# Designing a minibinder against a Chryseobacterium SMI1/KNR4 protein

The binder covered a mixed surface on its target, a Chryseobacterium SMI1/KNR4 family protein: acidic and polar side chains beside nonpolar patches, spread over helices, strands and loops. The 94-residue starting design met it with its first and third helices and a loop. All structures and outcomes here were computed, and none was measured.

Target: MLEQFKELIKKAEKLEKKPKFYGSNSEENISKVENALQLKFDVFLKTYLLEFGGGGFSDLLYTNGILPENPLSNDVCTLYGATVYARQEFQLPDNFLVINSNFPSDVLVLDTHCGIIYNYEMLLKNRSSTLYPSFENYLLTEWNALIEEY

Starting binder: MKSLREERYERRKKIQKLAEELYKEFEESGELDVDLEGVVKFIKEKGLNDLEIEALAQQLDLMAKFPSFYGADVEIDEETAKKLINALRKRLKQ

A model of the two together, with the target as the first chain:
């Protein structure tokens, strides 16, 4: 399921900067975050969290995830912290999961009802049109684009 | 031509720089009492619109709460950030 992404990581590792991932999470950690947010994650997102956990390149390409040692961390680099902050401070709709933090202007959100990823502008409280049809498409598209920039 | 990723990053860095400048201005004055007049002067000097003023307030809150995420050169005291945020939002209501 992650074979294409793993090939992209191999290419990225040949760059002078290596990606930094949060690391493997347990099913229990994922369930804790799902329960705390009252959301259900799709199978590809769960597989990604089980193996990689989140992360990437600081300030270049970074996906919010789960810190294995602290799955309910309030940090905005995590799925939990970013989503709770956005709900509290910006009235983010309850079905959105914040997968890439760019506070205060915008975030990338995954609509957990349909799997589509949008840009959400915090100050306008406005969702873009579809950016990616799925988390898998987002991950592969962005990492391919990054590798082509190097 | 800039990618969406580059545009998002540059927008964030611009707001962060403004927040650092505002905070430093009040820290360097030796007066920790933030007032509306000082904030209004800053807004006029930088030519900030209402959306930028609100973004600046939110950025100060974020930098106080999540300093590691922003990697800021300025350590922002949460109490001072609240005072700056209140002043910025009072200006928005005028």
């Amino acid at each position: 399921m992650l074979e294409q992404f793993k090939e992209l990581i191999k290419k990225a590792e040949k760059l002078e900067k290596k990606p930094k991932f949060y690391g493997s999470n347990s099913e229990e950690n994922i369930s804790k975050v799902e329960n705390a947010l009252q959301l259900k994650f799709d199978v590809f997102l769960k597989t990604y969290l089980l193996e990689f956990g989140g992360g990437g390149f600081s300030d270049l390409l970074y996906t919010n995830g789960i810190l294995p040692e602290n799955p309910l961390s309030n940090d905005v680099c995590t799925l939990y912290g970013a989503t709770v902050y956005a709900r509290q401070e910006f009235q983010l709709p309850d079905n959105f999961l914040v997968i890439n933090s760019n506070f205060p202007s915008d975030v990338l959100v995954l609509d957990t009802h349909c799997g589509i990823i949008y840009n959400y502008e915090m100050l306008l409280k406005n969702r873009s049109s579809t950016l990616y049809p799925s988390f898998e498409n987002y991950l592969l598209t962005e990492w391919n684009a990054l590798i082509e920039e190097y | 031509m800039k990618s969406l990723r580059e545009e998002r990053y540059e927008r964030r860095k611009k707001i962060q720089k403004l927040a650092e400048e505002l905070y430093k201005e009040f820290e360097e004055s030796g007066e920790l009492d933030v007032d509306l007049e000082g904030v209004v002067k800053f807004i006029k000097e930088k030519g900030l619109n209402d959306l930028e003023i609100e973004a600046l307030a939110q950025q100060l809150d974020l930098m106080a709460k999540f300093p590691s995420f922003y990697g800021a050169d300025v350590e922002i005291d949460e109490e001072t950030a609240k005072k700056l945020i209140n002043a910025l939002r009072k200006r928005l209501k005028q």

Each variant was built on, and compared with, the best design so far, called the reference. Changed residues always belong to the binder, and their contact partners to the target.

## 1. Arg8Ile/Phe69Trp

Binder Arg8, in helix 1, hydrogen-bonded to target Asn100 and Asn102 and formed a salt bridge with Asp106. Loop residue Phe69 lay against Val76, Cys77 and Ser101. In silico, affinity fell far below the reference, and no reliable binding mode emerged. Lost polar bonds or an oversized ring could have been responsible.

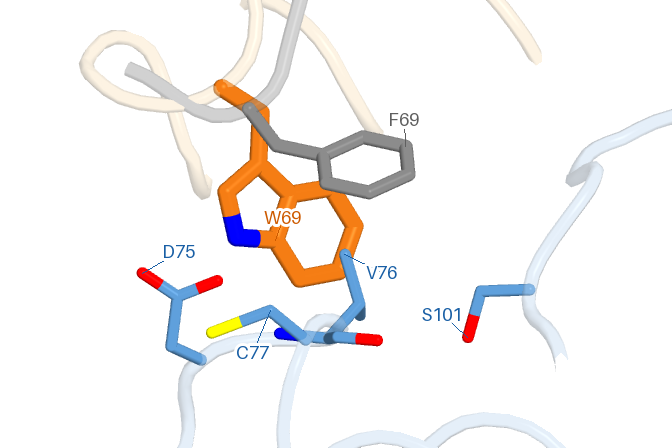
Phe69Trp overlaid on the earlier pose near Val76 and Cys77, with the old side chain gray, the new orange and target residues blue. Throughout, dashed lines are the polar contacts of just the one model drawn; a bond that most other predictions lack is treated as absent in the text.

## 2. Arg8Asn/Glu54Ser/Leu62Arg

Alongside Arg8, two helix 3 residues changed: Glu54 touched target Leu123, and Leu62 touched Tyr85, Phe103 and Pro104. The changes produced a large predicted loss in binding, leaving placement uncertain. Shortening Arg8 and putting charge into a nonpolar patch were both plausible causes.

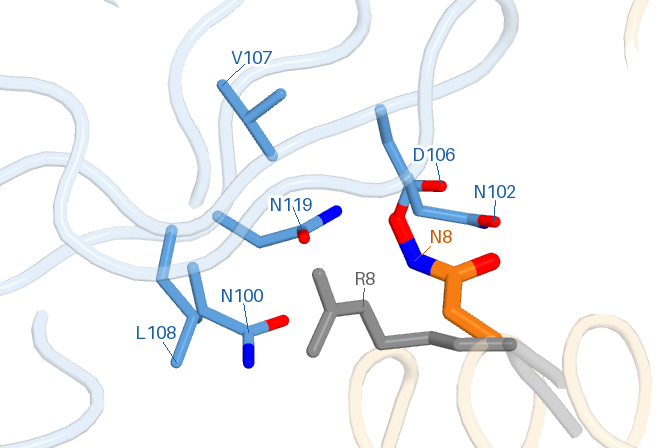
Arg8Asn near target Asn100, Asn102 and Asp106.

## 3. Arg5His/Arg8His

Binder Arg5 paired with target Glu142 and Glu149 and bonded to the Leu60 backbone, while Arg8 held Asp106. The double change was expected to lower affinity greatly. His5 hydrogen-bonded to Glu142 and His8 rested on Asn102, but their salt bridges vanished, probably because histidine is shorter and mostly uncharged.

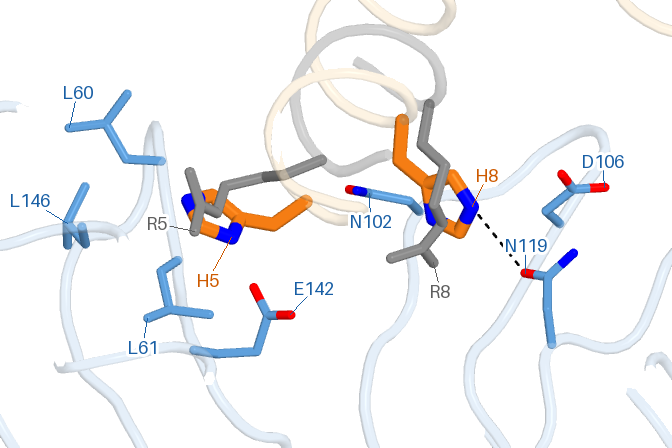
Arg5His/Arg8His near target Glu142, Asn102 and Asp106.

## 4. Arg12Trp

Arg12, in helix 1, lay against target Asn102. The short version: likely much worse binding. The model found no convincing placement, suggesting that this polar spot could not accommodate a bulky indole.

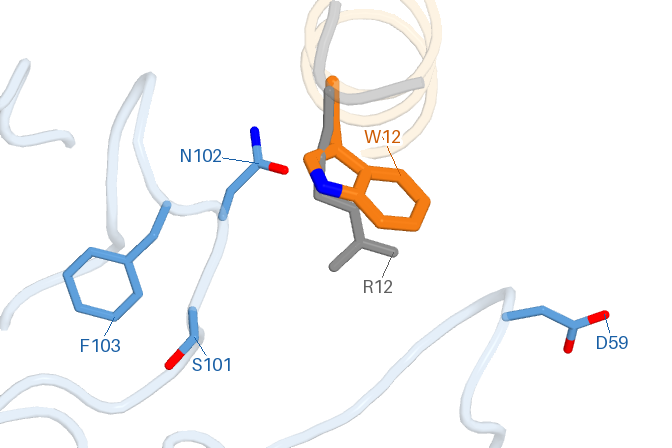
Arg12Trp near target Asp59 and Asn102.

## 5. Ala55Arg/Lys65Pro/Tyr70Arg

Binder Ala55 grazed target Pro104 and Leu123, Lys65 paired with Glu89, and Tyr70 bonded to the Phe103 backbone. Predicted recognition of the target was poorer. Arg55 gained a salt bridge with Glu121, but positions 65 and 70 lost their partners, and proline may have distorted the end of helix 3.

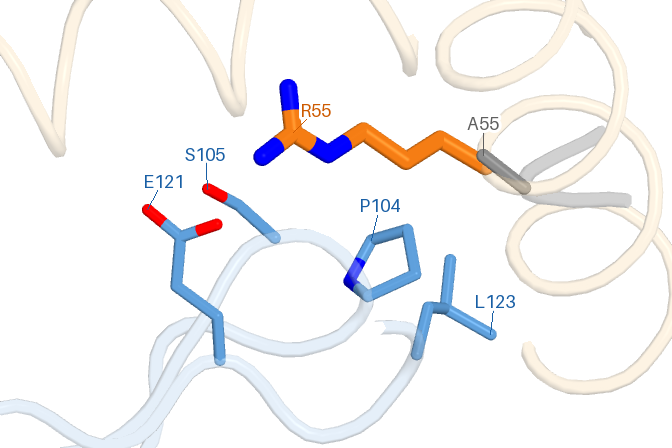
Ala55Arg near target Glu121 and Leu123.

## 6. Leu51Ala

Leu51, in helix 3, rested on target Leu124. In silico, affinity declined. Alanine made no lasting contact, and binder Glu54, Gln59 and Asp61 also lost contacts, so the leucine may have helped seat the helix.

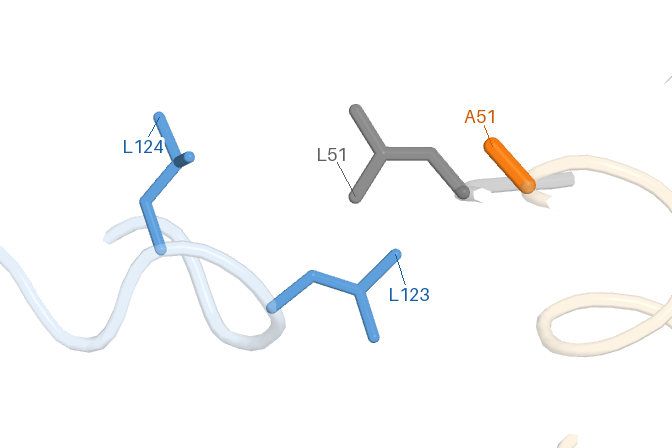
Leu51Ala near target Leu123 and Leu124.

## 7. Glu6Gln/Ala72Ser

Neither Glu6, in helix 1, nor loop residue Ala72 touched the target consistently. The pair produced a predicted gain in binding and entered the reference. Gln6 brushed target Glu149, and binder Arg11 gained a salt bridge with Glu121, although Arg5 lost its bridge to Glu142. Removing negative charge near an acidic patch may have helped, but neither change was tested alone.

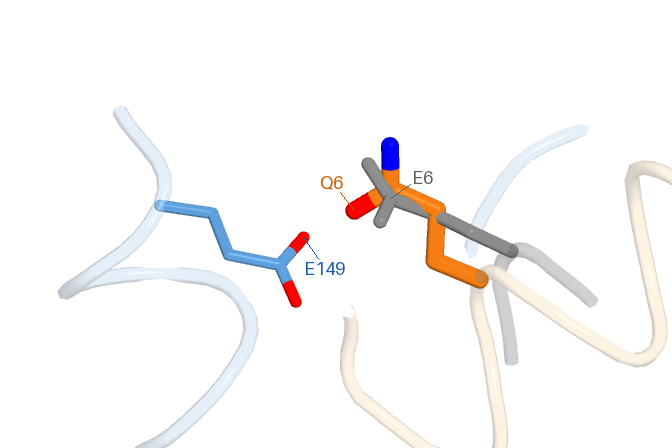
Glu6Gln near target Glu149.

## 8. Arg5His

Binder Arg5 now touched target Leu60 and Leu61 and paired with Glu149. The change was expected to lower affinity. Histidine bonded to Glu142 but lost the salt bridge and the Leu60 backbone bond, suggesting that reach and charge mattered. The steeper fall in variant 3, on an earlier reference, hinted that Arg8 mattered too.

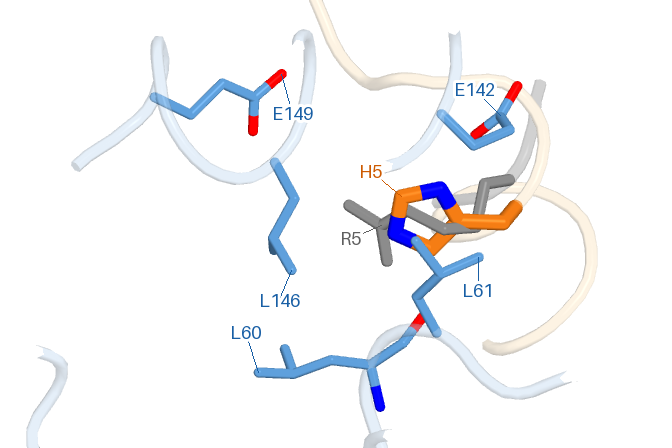
Arg5His near target Leu60, Glu142 and Glu149.

## 9. Thr80Ser

Thr80, in helix 4, had no regular target partner. The short version: likely no change in binding. Serine also stayed clear of the target, and the reference stood.

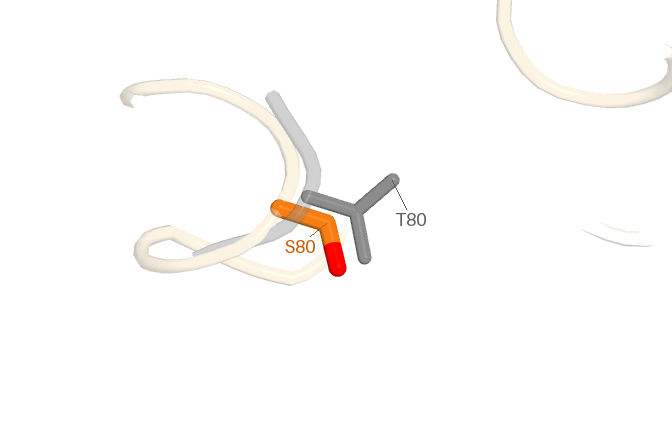
Thr80Ser, with no target residue close enough to draw.

## 10. Gln58Leu

Gln58, in helix 3, lay against target Phe90 and Pro104. Predicted recognition was better, and this variant became the reference. Leucine kept those contacts and added Leu123, although binder Asp61 lost its hydrogen bond to Tyr85. A hydrocarbon side chain probably suited this nonpolar patch better than an amide.

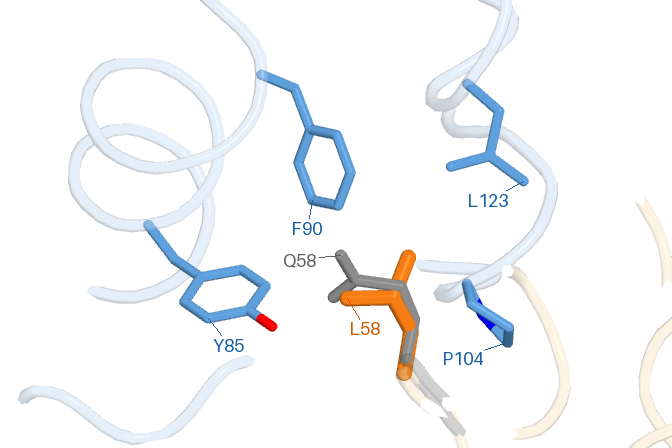
Gln58Leu among target Phe90, Pro104 and Leu123.

## 11. Val40Glu/Gln59Met/Glu79Ser

Binder Gln59 touched target Pro104, while Val40 and Glu79 lay outside the interface. In silico, affinity improved, and all three changes were carried forward. Met59 still met Pro104, and the others remained out of contact. Methionine may have matched the proline ring better, though its contribution was not isolated.

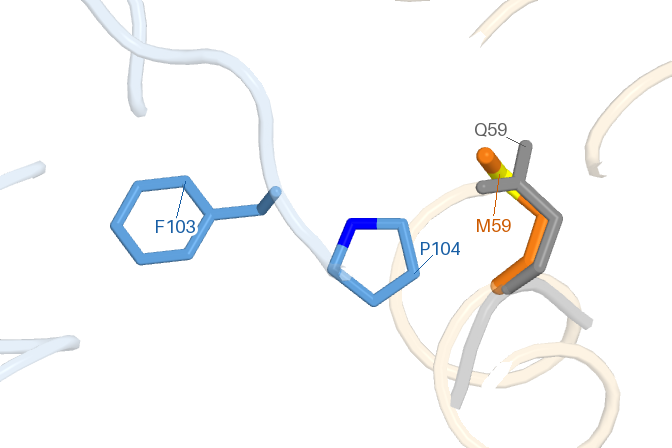
Gln59Met near target Phe103 and Pro104.

## 12. Arg11Tyr/Glu54Met/Phe69Asn

Binder Arg11 paired with target Asp106 and Glu121, Glu54 touched Leu123, and Phe69 met Tyr62, Val76, Cys77 and Ser101. Together the changes produced a large predicted loss in binding. Met54 kept Leu123, but Tyr11 only leaned on Ser105, and Asn69 bonded to Asp75 while retaining just Val76. The lost salt bridges and ring packing were likely causes.

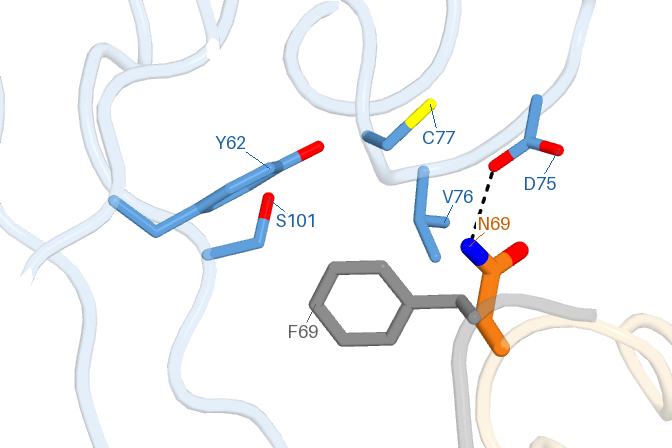
Phe69Asn near target Tyr62, Asp75 and Val76.

## 13. Arg12His/Leu58Pro/Phe66Leu

Binder Arg12 bonded to target Asn102, Leu58 covered Phe90, Pro104 and Leu123, and Phe66 met Asp75, Val76 and Tyr85. The combination was expected to lower affinity greatly. His12 kept Asn102 and added a bond to the Phe103 backbone, but Pro58 retained only Pro104, and Leu66 only Val76. Thinner packing and a proline within helix 3 probably hurt.

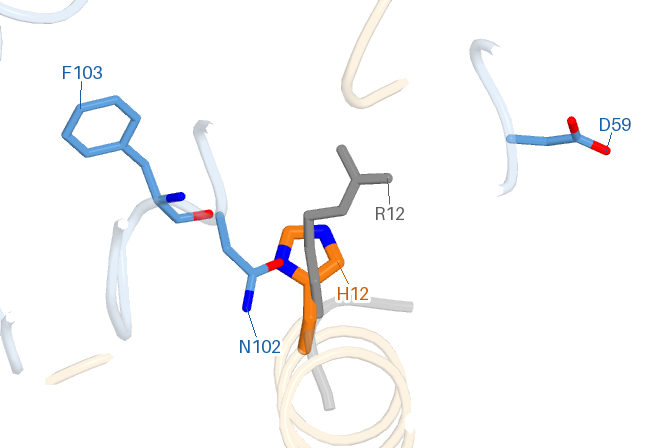
Arg12His near target Asn102 and Phe103.

## 14. Asp61Ser

Asp61, in helix 3, now only skimmed target Tyr85. The short version: likely no change in binding, so the reference stayed. Serine made no lasting contact, and binder Arg11 lost Glu121, suggesting that both interactions were dispensable.

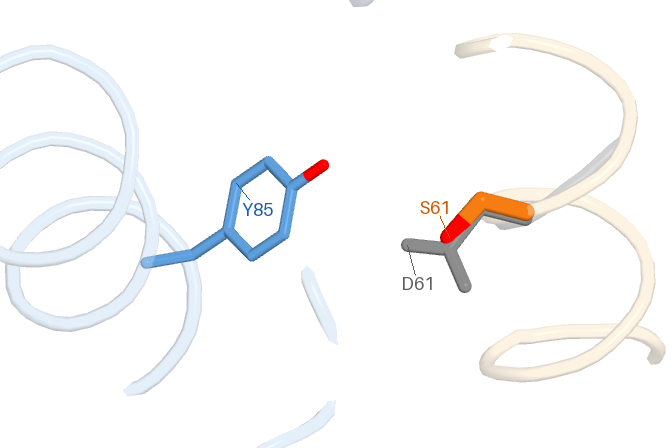
Asp61Ser near target Tyr85.

## 15. Val34Ile/Ile43Val/Glu54Lys

Binder Val34 and Ile43 lay outside the interface, while Glu54 touched target Leu123. Predicted recognition was intact, and the changes were not kept. Lys54 still met Leu123, a nonpolar contact presumably indifferent to the reversed charge.

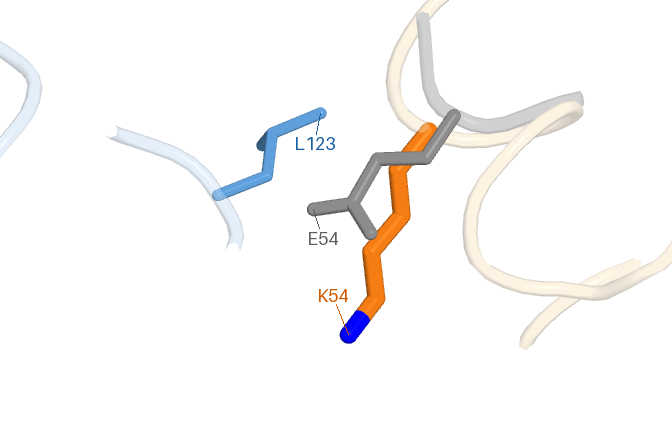
Glu54Lys near target Leu123.

## 16. Leu32Ala/Glu54Lys

Loop residue Leu32 had no target partner, and Glu54 again started against Leu123. In silico, affinity was on par with the reference, which was retained. This time Lys54 lost Leu123, implying that the contact contributed little.

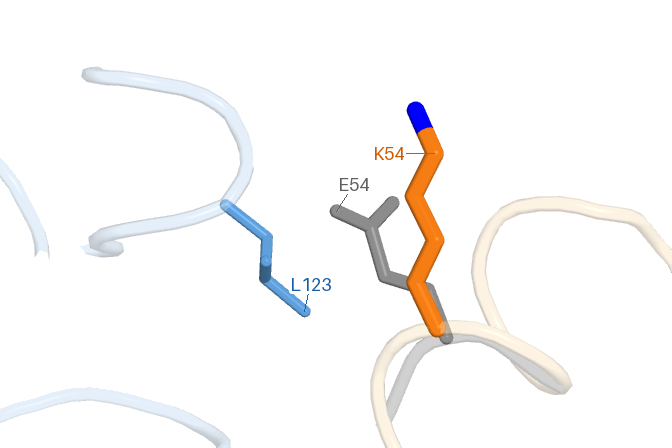
Glu54Lys beside target Leu123.

## The final design

Variant 11 was the best overall, carrying Glu6Gln/Val40Glu/Gln58Leu/Gln59Met/Ala72Ser/Glu79Ser. It was predicted to bind far better than the start, with a confidently modelled interface.

Final binder: MKSLRQERYERRKKIQKLAEELYKEFEESGELDVDLEGVEKFIKEKGLNDLEIEALALMLDLMAKFPSFYGSDVEIDESTAKKLINALRKRLKQ

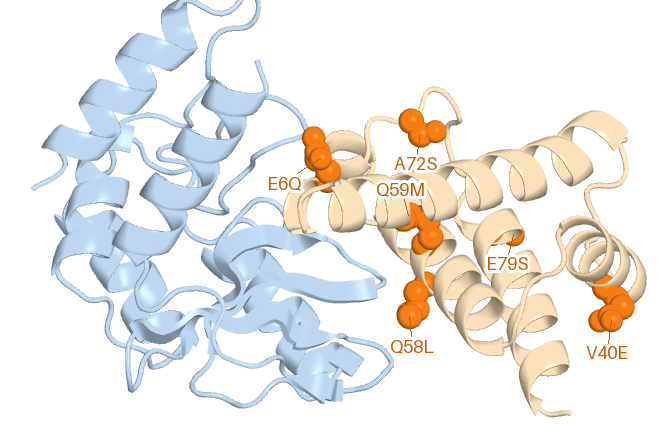
The final complex, with the target pale blue, the binder pale orange and changed side chains as orange spheres.

## What the target wants

The predictions favored long, positive side chains on binder helix 1: Arg5 facing target Glu142 and Glu149, and Arg8 and Arg11 facing Asp106, with Arg12 beside Asn102. On helix 3 they favored nonpolar Leu58, Met59 and Leu62 around target Pro104. The binder loop kept aromatic Phe66 and Phe69 against target Val76, and Tyr70 bonded to the Phe103 backbone. Binder positions 54, 61 and 80 appeared tolerant.

Single changes argued against histidine at binder position 5, tryptophan at 12 and alanine at 51, even though Leu51 made no steady contact in the final model. Combined changes warned, less certainly, against replacing Arg8, Arg11 or the loop aromatics, placing charge at 62, or putting proline in helix 3.